Side-chain replacements in a nanobody designed against acylphosphatase-2-like

The starting design was a 124-residue nanobody (VHH), modelled with its second binding loop against the helices of an acylphosphatase-2-like protein from Bilateria and its third beside a neighboring target loop. Every structure and effect on binding described here came from computational prediction, and none was measured.

Target sequence: MATGGKAESKTSVDFEVFGKVQGVFFRKNTQKTALSHGIVGWVKNTSQGTVQGQCQGTESKMKIMKEWLSKVGSKKSRIDNCDFKNERNIQSFEYRSFKITH

Starting design: QVQLVESGGGLVQPGGSLRLSCAASGFTFSDVVMNWVRQPPGKGLEWVSAIFSLGVFTYYADSVEGRFTIIRDNDKKMVYLQMTSLKTEDTAVYYCARVNGGYRRGDVSGIKPEGQGTQVTVSS

Backbone model:
Amino acid sequence: MATGGKAESKTSVDFEVFGKVQGVFFRKNTQKTALSHGIVGWVKNTSQGTVQGQCQGTESKMKIMKEWLSKVGSKKSRIDNCDFKNERNIQSFEYRSFKITH
Amino acid sequence: QVQLVESGGGLVQPGGSLRLSCAASGFTFSDVVMNWVRQPPGKGLEWVSAIFSLGVFTYYADSVEGRFTIIRDNDKKMVYLQMTSLKTEDTAVYYCARVNGGYRRGDVSGIKPEGQGTQVTVSS
Repeated sequence: MATGGKAESKTSVDFEVFGKVQGVFFRKNTQKTALSHGIVGWVKNTSQGTVQGQCQGTESKMKIMKEWLSKVGSKKSRIDNCDFKNERNIQSFEYRSFKITH
Repeated sequence: QVQLVESGGGLVQPGGSLRLSCAASGFTFSDVVMNWVRQPPGKGLEWVSAIFSLGVFTYYADSVEGRFTIIRDNDKKMVYLQMTSLKTEDTAVYYCARVNGGYRRGDVSGIKPEGQGTQVTVSS
């Protein structure tokens, strides 16, 4: 759709969250927050006790989502660190929703 | 110098409303999580509410959820607490506060009031 204004960039980022992040509804709240802000991708628990996934969204919405993943988290979680990797511009989203995976 | 100046308290009847203000200076306001905490008469500090740096994520103690609203204005370096449906148990000195060190929602142990606070008294 041509609108005459500049479209906002779409970005993708991989993430891994360290701390007390399993068994505290972190994945469910990641999905809820992502859906509320138009973020697509996935999230899972790892065998190392972390939560990892991928987020894709517009640049402004990704700023919001990255704050949530790195600073906010679920009510009972404790975030010790959040790594973001493979941040890149993308032409189109690679997912249609935000899913908890296994 | 870090300063946090609370204002807007007063005497109100149950069911009334007040808006508290917090003026901040001496630090990078837009980088920090801001909180309201309160000290009821003869008791320790209670966490009331938090608002994260972007103003998007807000959280409330169960006892005030649905009645209080926290708002920030990063351009003016202000935090507000809009209080409605006030109850006598809301009587306290209210402080705005930054987190020192790691933040955990609902945990006052990392929060030290830096201002004088503003008194809210809810009484018939």

Residues were numbered sequentially along each chain, without an antibody scheme. Binder Phe57 lay on a largely nonpolar patch formed by target Thr33, Ile64, Trp68 and Val72. Around it, binder Phe52, Leu54, Val56 and Tyr59 covered parts of the same patch and its charged rim, while binder Arg105 reached the target loop at Gly73 to Lys75.

The first mutant carried p.Val56Tyr, at a position that rested against target Ile64. It ranked worse than the starting design, which remained the working design. The complex could not be modelled reliably, so the reason was uncertain, but a tyrosine ring may have been too bulky for a space that suited valine.

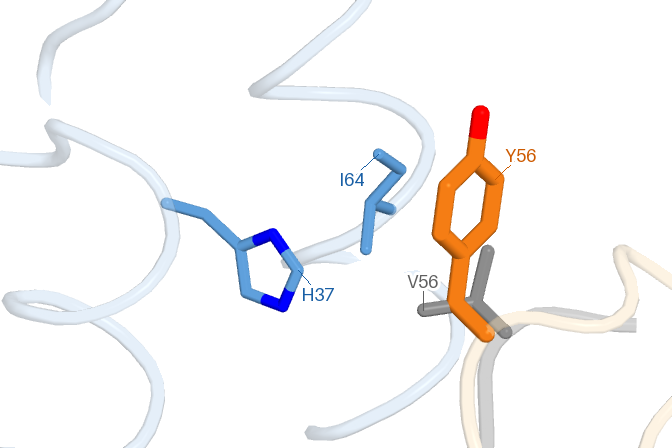
Binder p.Val56Tyr near target His37 and Ile64, with the old side chain in gray, the new one in orange and target residues in blue. In every panel, a dashed line is a polar contact in that particular model; the text goes by what most predictions agree on, which may be fewer bonds.

The replacement p.Ser53Arg altered a serine that only grazed target Glu67 and Lys71. Predicted affinity was about the same, and the serine stayed. Arginine made a salt bridge and a backbone hydrogen bond to Glu67 and leaned on Lys71. An exposed ion pair may have gained little over contact with water, especially beside a positive lysine.

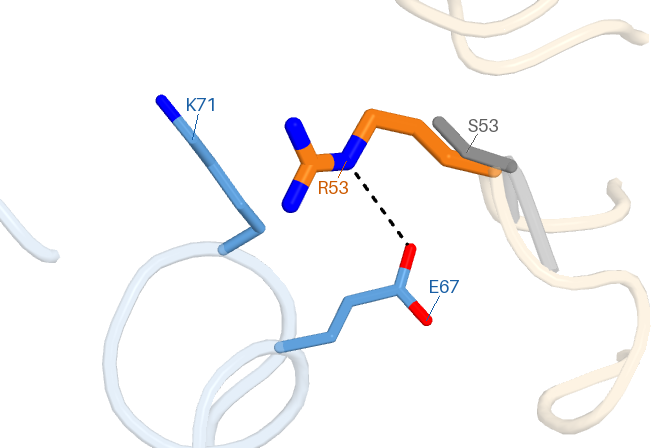
Binder p.Ser53Arg with target Glu67 and Lys71.

In p.Arg105Gly, the binder gave up a side chain that hydrogen-bonded to the backbone of target Gly73 and Ser74 and lay against Lys75. The mutant scored level with the working design and was not adopted. Glycine made no lasting contact, suggesting that the arginine's interactions had scarcely repaid the cost of holding a flexible side chain still.

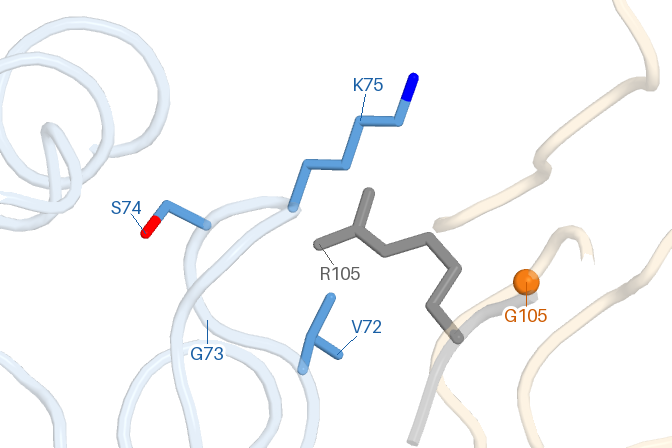
Binder p.Arg105Gly beside target Val72, Gly73, Ser74 and Lys75.

Binder Leu54, which rested on target Lys63, Ile64 and Glu67, was changed by p.Leu54Arg. The calculation disfavored this mutant. Arginine still reached Lys63 and Glu67, with a backbone hydrogen bond to the latter, but no longer touched Ile64. Losing that nonpolar contact probably mattered more than bringing a positive charge near the glutamate.

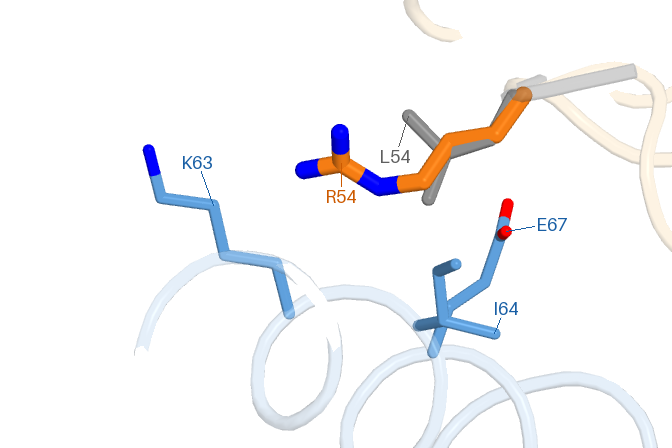
Binder p.Leu54Arg with target Lys63, Ile64 and Glu67.

The next mutant combined p.Ser53His, p.Val56Thr and p.Phe57Trp. The serine had brushed target Glu67 and Lys71, the valine had touched Ile64, and the phenylalanine had covered the nonpolar patch. The combination scored below the working design and gave no dependable arrangement of the complex. A larger ring or an added hydroxyl may have fitted the patch poorly, but no single replacement could be blamed.

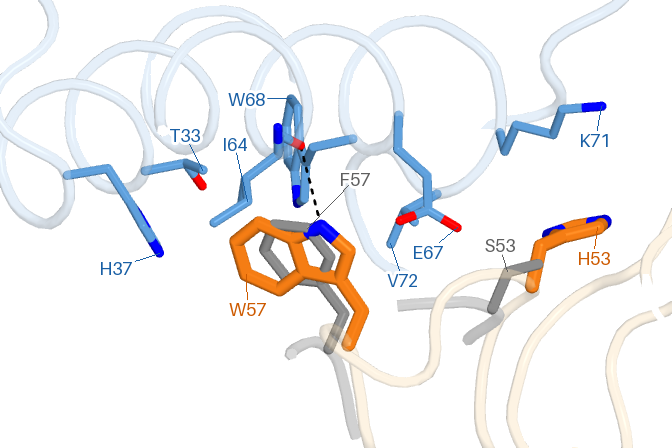
Binder p.Phe57Trp and p.Ser53His near target residues including Ile64, Glu67, Trp68 and Lys71.

Another mutant joined p.Val56Asp, p.Arg104Tyr and p.Gly110Tyr. The valine had sat on target Ile64, the arginine had skimmed Lys76 and Ser77, and the glycine had no regular partner. Predicted affinity was far lower, and the binder's placement was uncertain. Burying a charged aspartate against isoleucine was a plausible cost, although either tyrosine could have contributed.

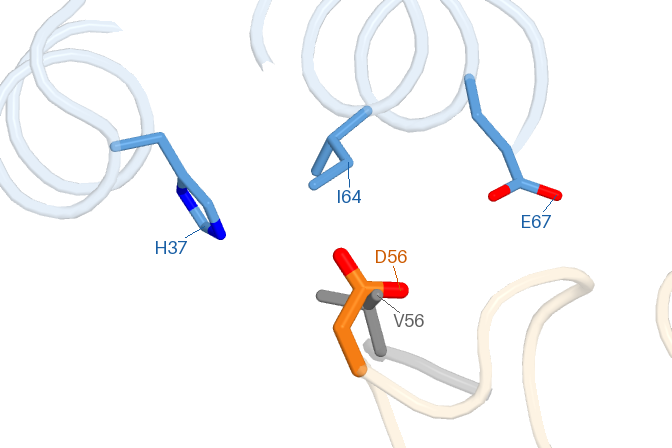
Binder p.Val56Asp with target His37, Ile64 and Glu67.

With p.Phe57Tyr, a hydroxyl was added to the ring lying on target Thr33, Ile64, Trp68 and Val72. This mutant ranked far worse. No trustworthy model of its contacts emerged, but so large a response to so small a change suggested that the ring's tip sat where a hydroxyl found too little room or no hydrogen-bond partner.

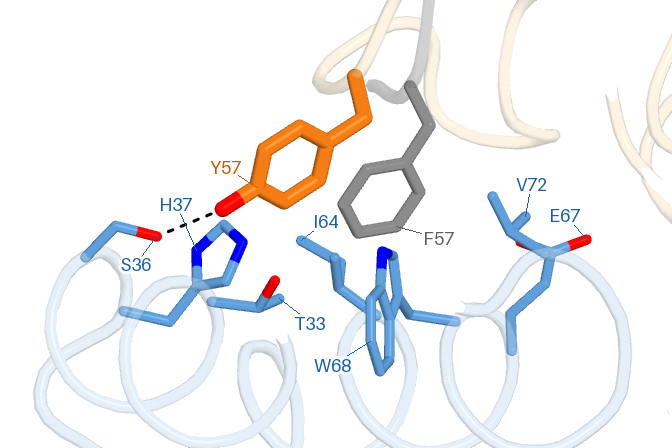
Binder p.Phe57Tyr among target residues including Thr33, His37, Ile64, Trp68 and Val72.

The replacements p.Asp31Asn, p.Ser53Glu and p.Leu54Ile came together. The aspartate had lightly touched target Lys71, the serine had grazed Glu67 and Lys71, and the leucine had spanned Lys63, Ile64 and Glu67. The ranking hardly moved, and none was kept. Asparagine had no stable contact, while glutamate formed a salt bridge with Lys71 but approached the like-charged Glu67, effects that may have cancelled. Isoleucine left Lys63 yet retained Ile64 and Glu67, consistent with Ile64 being the more important partner.

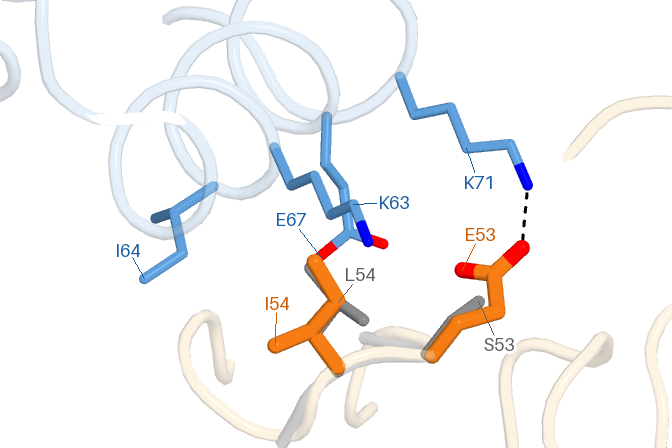
Binder p.Leu54Ile and p.Ser53Glu with target Lys63, Ile64, Glu67 and Lys71.

Next came p.Phe52Tyr, p.Gly101Arg and p.Arg104Val. The phenylalanine had rested on target Lys71 and Val72, the glycine had no consistent contact, and the arginine had skimmed Lys76 and Ser77. The calculation favored this mutant, which became the working design. Tyrosine kept the ring's partners, the new arginine just reached target Ile79 and Asp80, and valine settled against Arg78. Binder Asp31, through its backbone, and Ser53 gained hydrogen bonds to target Lys71, while binder Arg105 traded its loop contacts for a bond to the backbone of target Val72. The gain may have reflected a broad reseating and could not be assigned to one replacement.

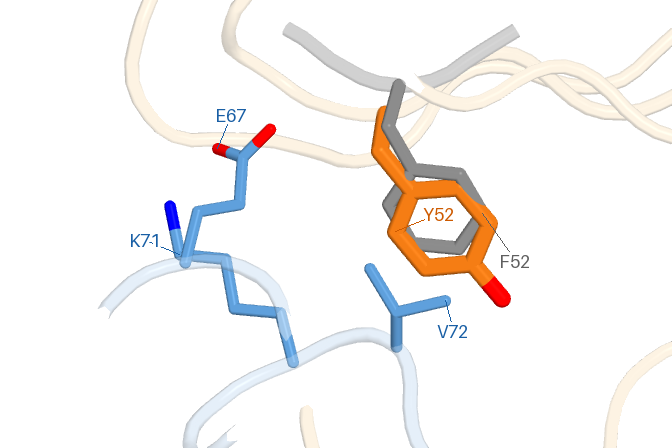
Binder p.Phe52Tyr with target Glu67, Lys71 and Val72.

The replacement p.Asp31Trp changed a residue whose backbone now hydrogen-bonded to target Lys71. Predicted affinity was essentially unchanged, so aspartate remained. Tryptophan made the same bond, which presumably depended little on the side chain.

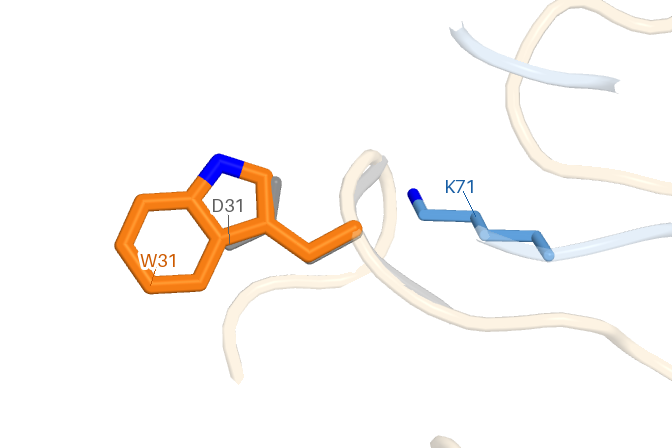
Binder p.Asp31Trp beside target Lys71.

In p.Leu54Asn, an amide replaced the leucine that lay on target Lys63, Ile64 and Glu67 and made a backbone hydrogen bond to Glu67. The mutant ranked worse. Asparagine kept that bond and added another to Glu67, and binder Arg105 regained the backbone of target Gly73, but position 54 lost Lys63 and Ile64. As with arginine here, polar interactions apparently could not substitute for covering Ile64.

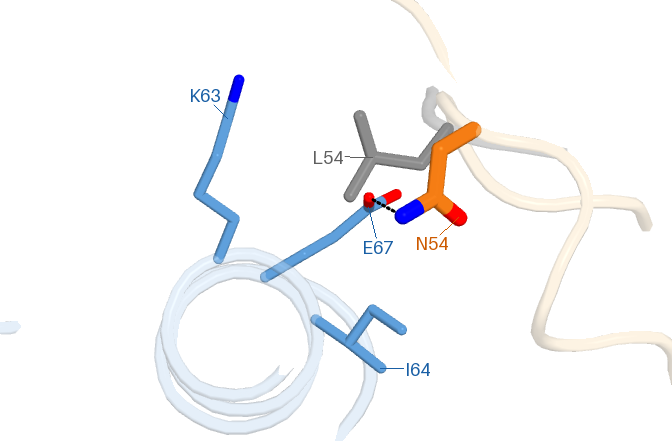
Binder p.Leu54Asn with target Lys63, Ile64 and Glu67.

A mutant with p.Asp31Trp, p.Ser53His and p.Phe57Leu changed the residues hydrogen-bonded to target Lys71 along with the ring on the nonpolar patch. It scored far below the working design and could not be placed with confidence. Since the tryptophan had been neutral alone, suspicion fell on the histidine and on leucine's poorer coverage of the patch, though their effects were not separated.

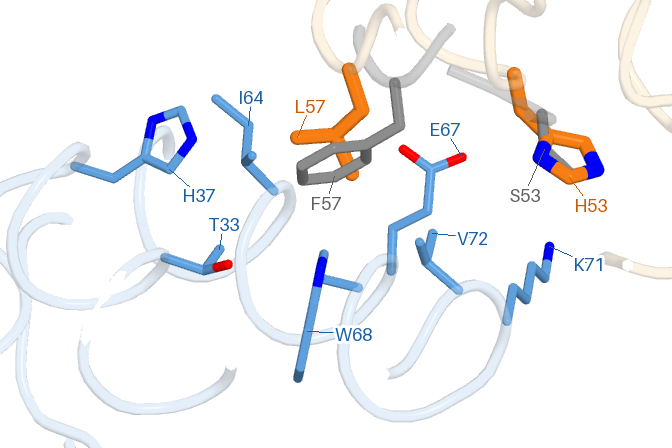
Binder p.Phe57Leu and p.Ser53His near target residues including Ile64, Trp68, Lys71 and Val72.

The combination of p.Tyr52Leu, p.Leu54Trp and p.Arg101Lys followed. The tyrosine had contacted target Lys71 and Val72, the leucine had covered Lys63, Ile64 and Glu67, and the arginine had brushed Ile79 and Asp80. It was strongly disfavored by the calculation, and its geometry was unresolved. Removing one ring and inserting a larger one nearby may have spoiled the fit against the helix, but the individual effects were unknown.

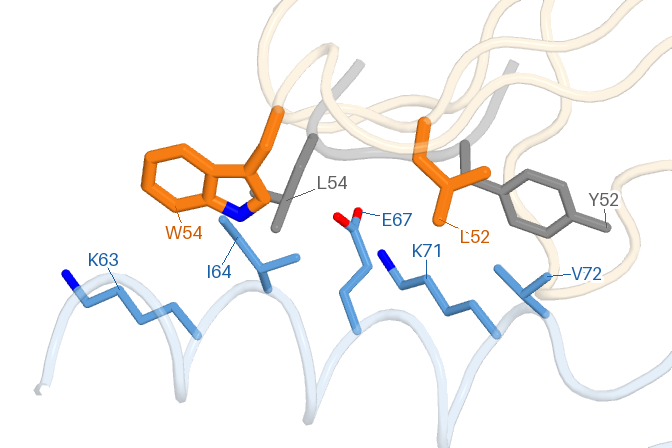
Binder p.Leu54Trp and p.Tyr52Leu with target Lys63, Ile64, Glu67, Lys71 and Val72.

Binder Arg105, by now hydrogen-bonded to the backbone of target Val72, was changed by p.Arg105Val. Predicted affinity was lower. Valine made no persistent contact, and binder Asp31 and Ser53 lost their bonds to target Lys71. Because glycine had been tolerated here in the starting design, the arginine may have mattered more in the new arrangement, or the branched valine may have distorted the loop.

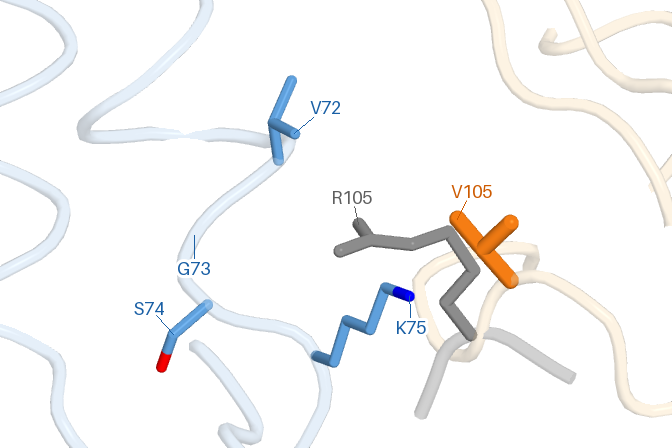
Binder p.Arg105Val beside target Val72, Gly73, Ser74 and Lys75.

The replacement p.Val108Thr put a hydroxyl at a position without regular target contact. The mutant ranked about equally and was not carried forward. Threonine also stayed clear of the target, and although binder Arg105 gained a bond to the backbone of target Gly73, this seemed to count for little.

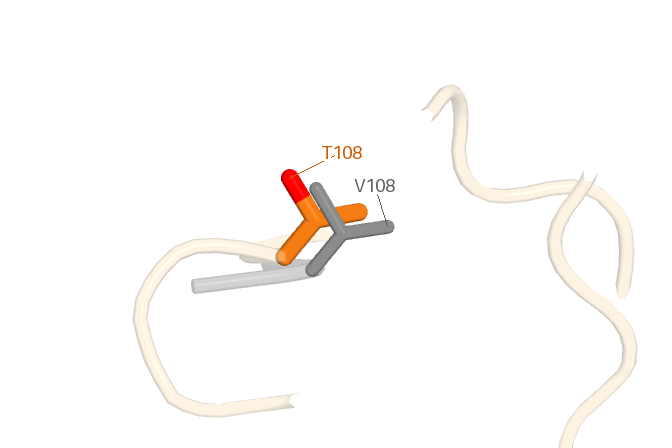
Binder p.Val108Thr, with no target residue close enough to draw.

In p.Thr58Ile, the altered residue lay between binder Phe57 and Tyr59 but did not itself engage the target. This mutant scored above the working design and took its place. Isoleucine made no stable contact either. Binder Arg105 gained the bond to target Gly73, but that had also appeared without benefit in the previous mutant, so the contacts did not explain the result. Isoleucine may have steadied the strand carrying its aromatic neighbors.

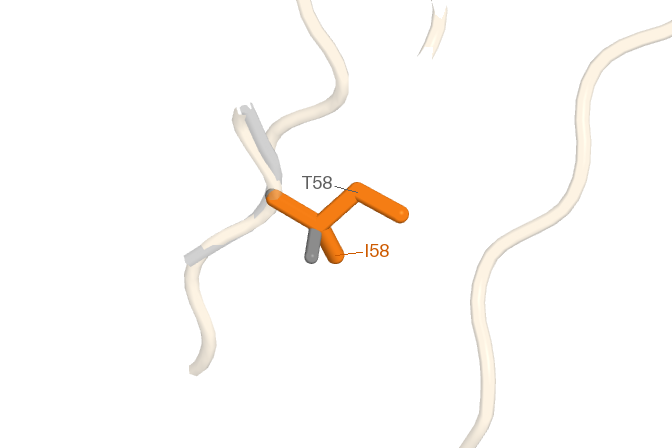
Binder p.Thr58Ile, with no target residue within drawing range.

A positive charge was introduced by p.Asn100Lys, where asparagine had no lasting target partner. The calculation showed no real preference, and asparagine was retained. Lysine found no partner either, which probably accounted for the indifference.

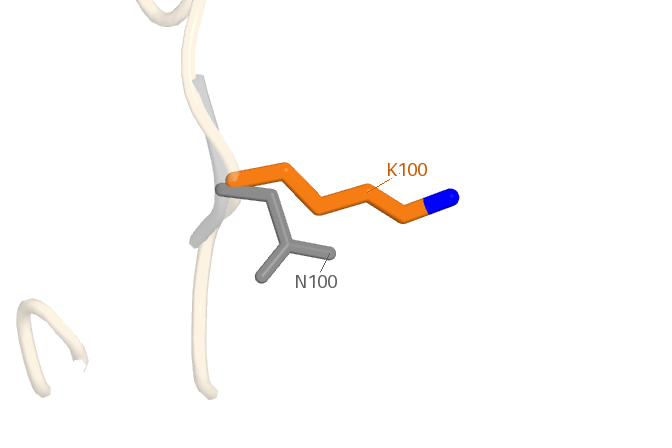
Binder p.Asn100Lys, with no target residue near enough to show.

The replacement p.Val33Gly removed a side chain that had no sustained contact with the target. Predicted affinity was higher, and this became the working design. Glycine likewise stayed off the target, but binder Ser53 gained a backbone hydrogen bond to target Glu67, and binder Arg101 and Val104 settled against target Asp80 and Lys76, respectively. Less bulk or a more flexible backbone may have let the neighboring loops close in.

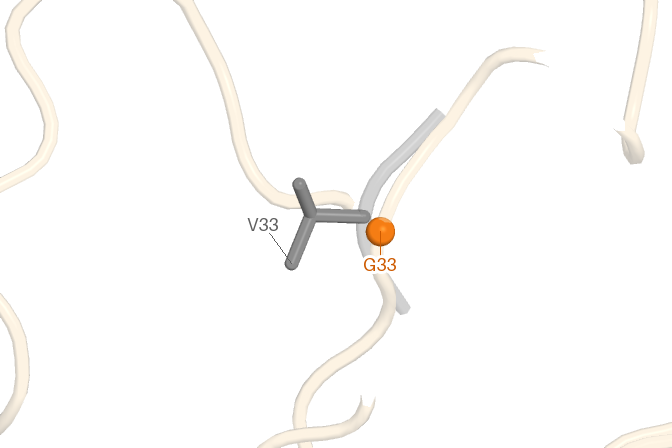
Binder p.Val33Gly, with no target residue close enough to draw.

With p.Arg101Ile, a nonpolar side chain replaced the arginine resting on target Asp80. The mutant scored about the same, and arginine stayed. Isoleucine only brushed target Ile79 and Asp80, suggesting that neither the charge nor the closer contact contributed much.

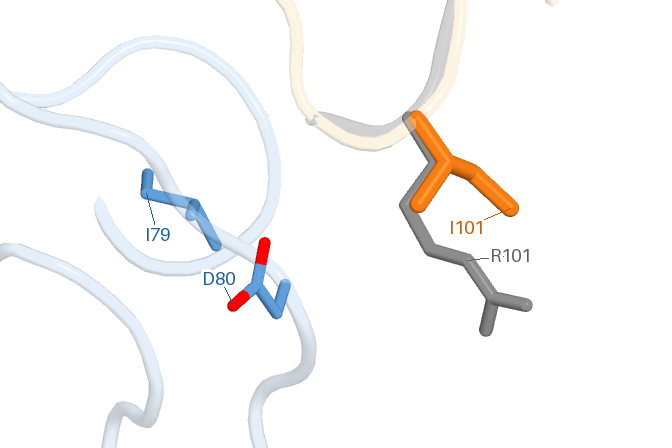
Binder p.Arg101Ile with target Ile79 and Asp80.

The best design overall carried p.Val33Gly, p.Phe52Tyr, p.Thr58Ile, p.Gly101Arg and p.Arg104Val, and it ranked far better than the start. Its confidently predicted interface preserved the original nonpolar core and extended along a target strand, where binder Gly102 and target Ile79 shared a backbone-to-backbone hydrogen bond.

Final design: QVQLVESGGGLVQPGGSLRLSCAASGFTFSDVGMNWVRQPPGKGLEWVSAIYSLGVFIYYADSVEGRFTIIRDNDKKMVYLQMTSLKTEDTAVYYCARVNRGYVRGDVSGIKPEGQGTQVTVSS

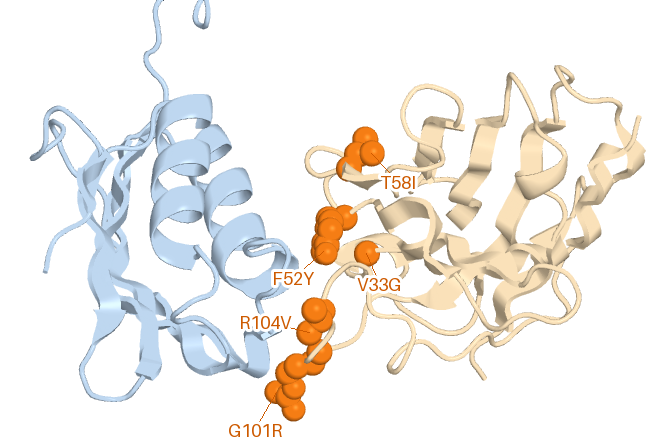
The whole final complex, with the target in pale blue, the binder in pale orange and the side chains that differ from the start as orange spheres.

Above all, the predictions favored a close nonpolar fit over target Thr33, Ile64, Trp68 and Val72. On the binder this meant phenylalanine at 57, a medium aliphatic side chain at 54 and a compact valine at 56, flanked by aromatic rings at 52 and 59, although 59 was never varied and 52 never alone. They disfavored a hydroxyl on the ring at 57, polar or charged residues at 54 that abandoned target Ile64, and tyrosine at 56. Combinations that resized residue 57 or made residue 56 polar also ranked worse.

Around that core, the favored design hydrogen-bonded to target Glu67 and Lys71 and to the backbone of Val72, Gly73 and Ile79, with binder Val104 against target Lys76 and Arg78, and arginine preferred to valine at binder position 105. Binder positions 31, 53 and 101 accepted quite different side chains, and added salt bridges at the rim brought no evident gain in predicted affinity. The single replacements that did raise it, glycine at 33 and isoleucine at 58, lay outside the contact surface and probably helped by positioning the residues that touched the target.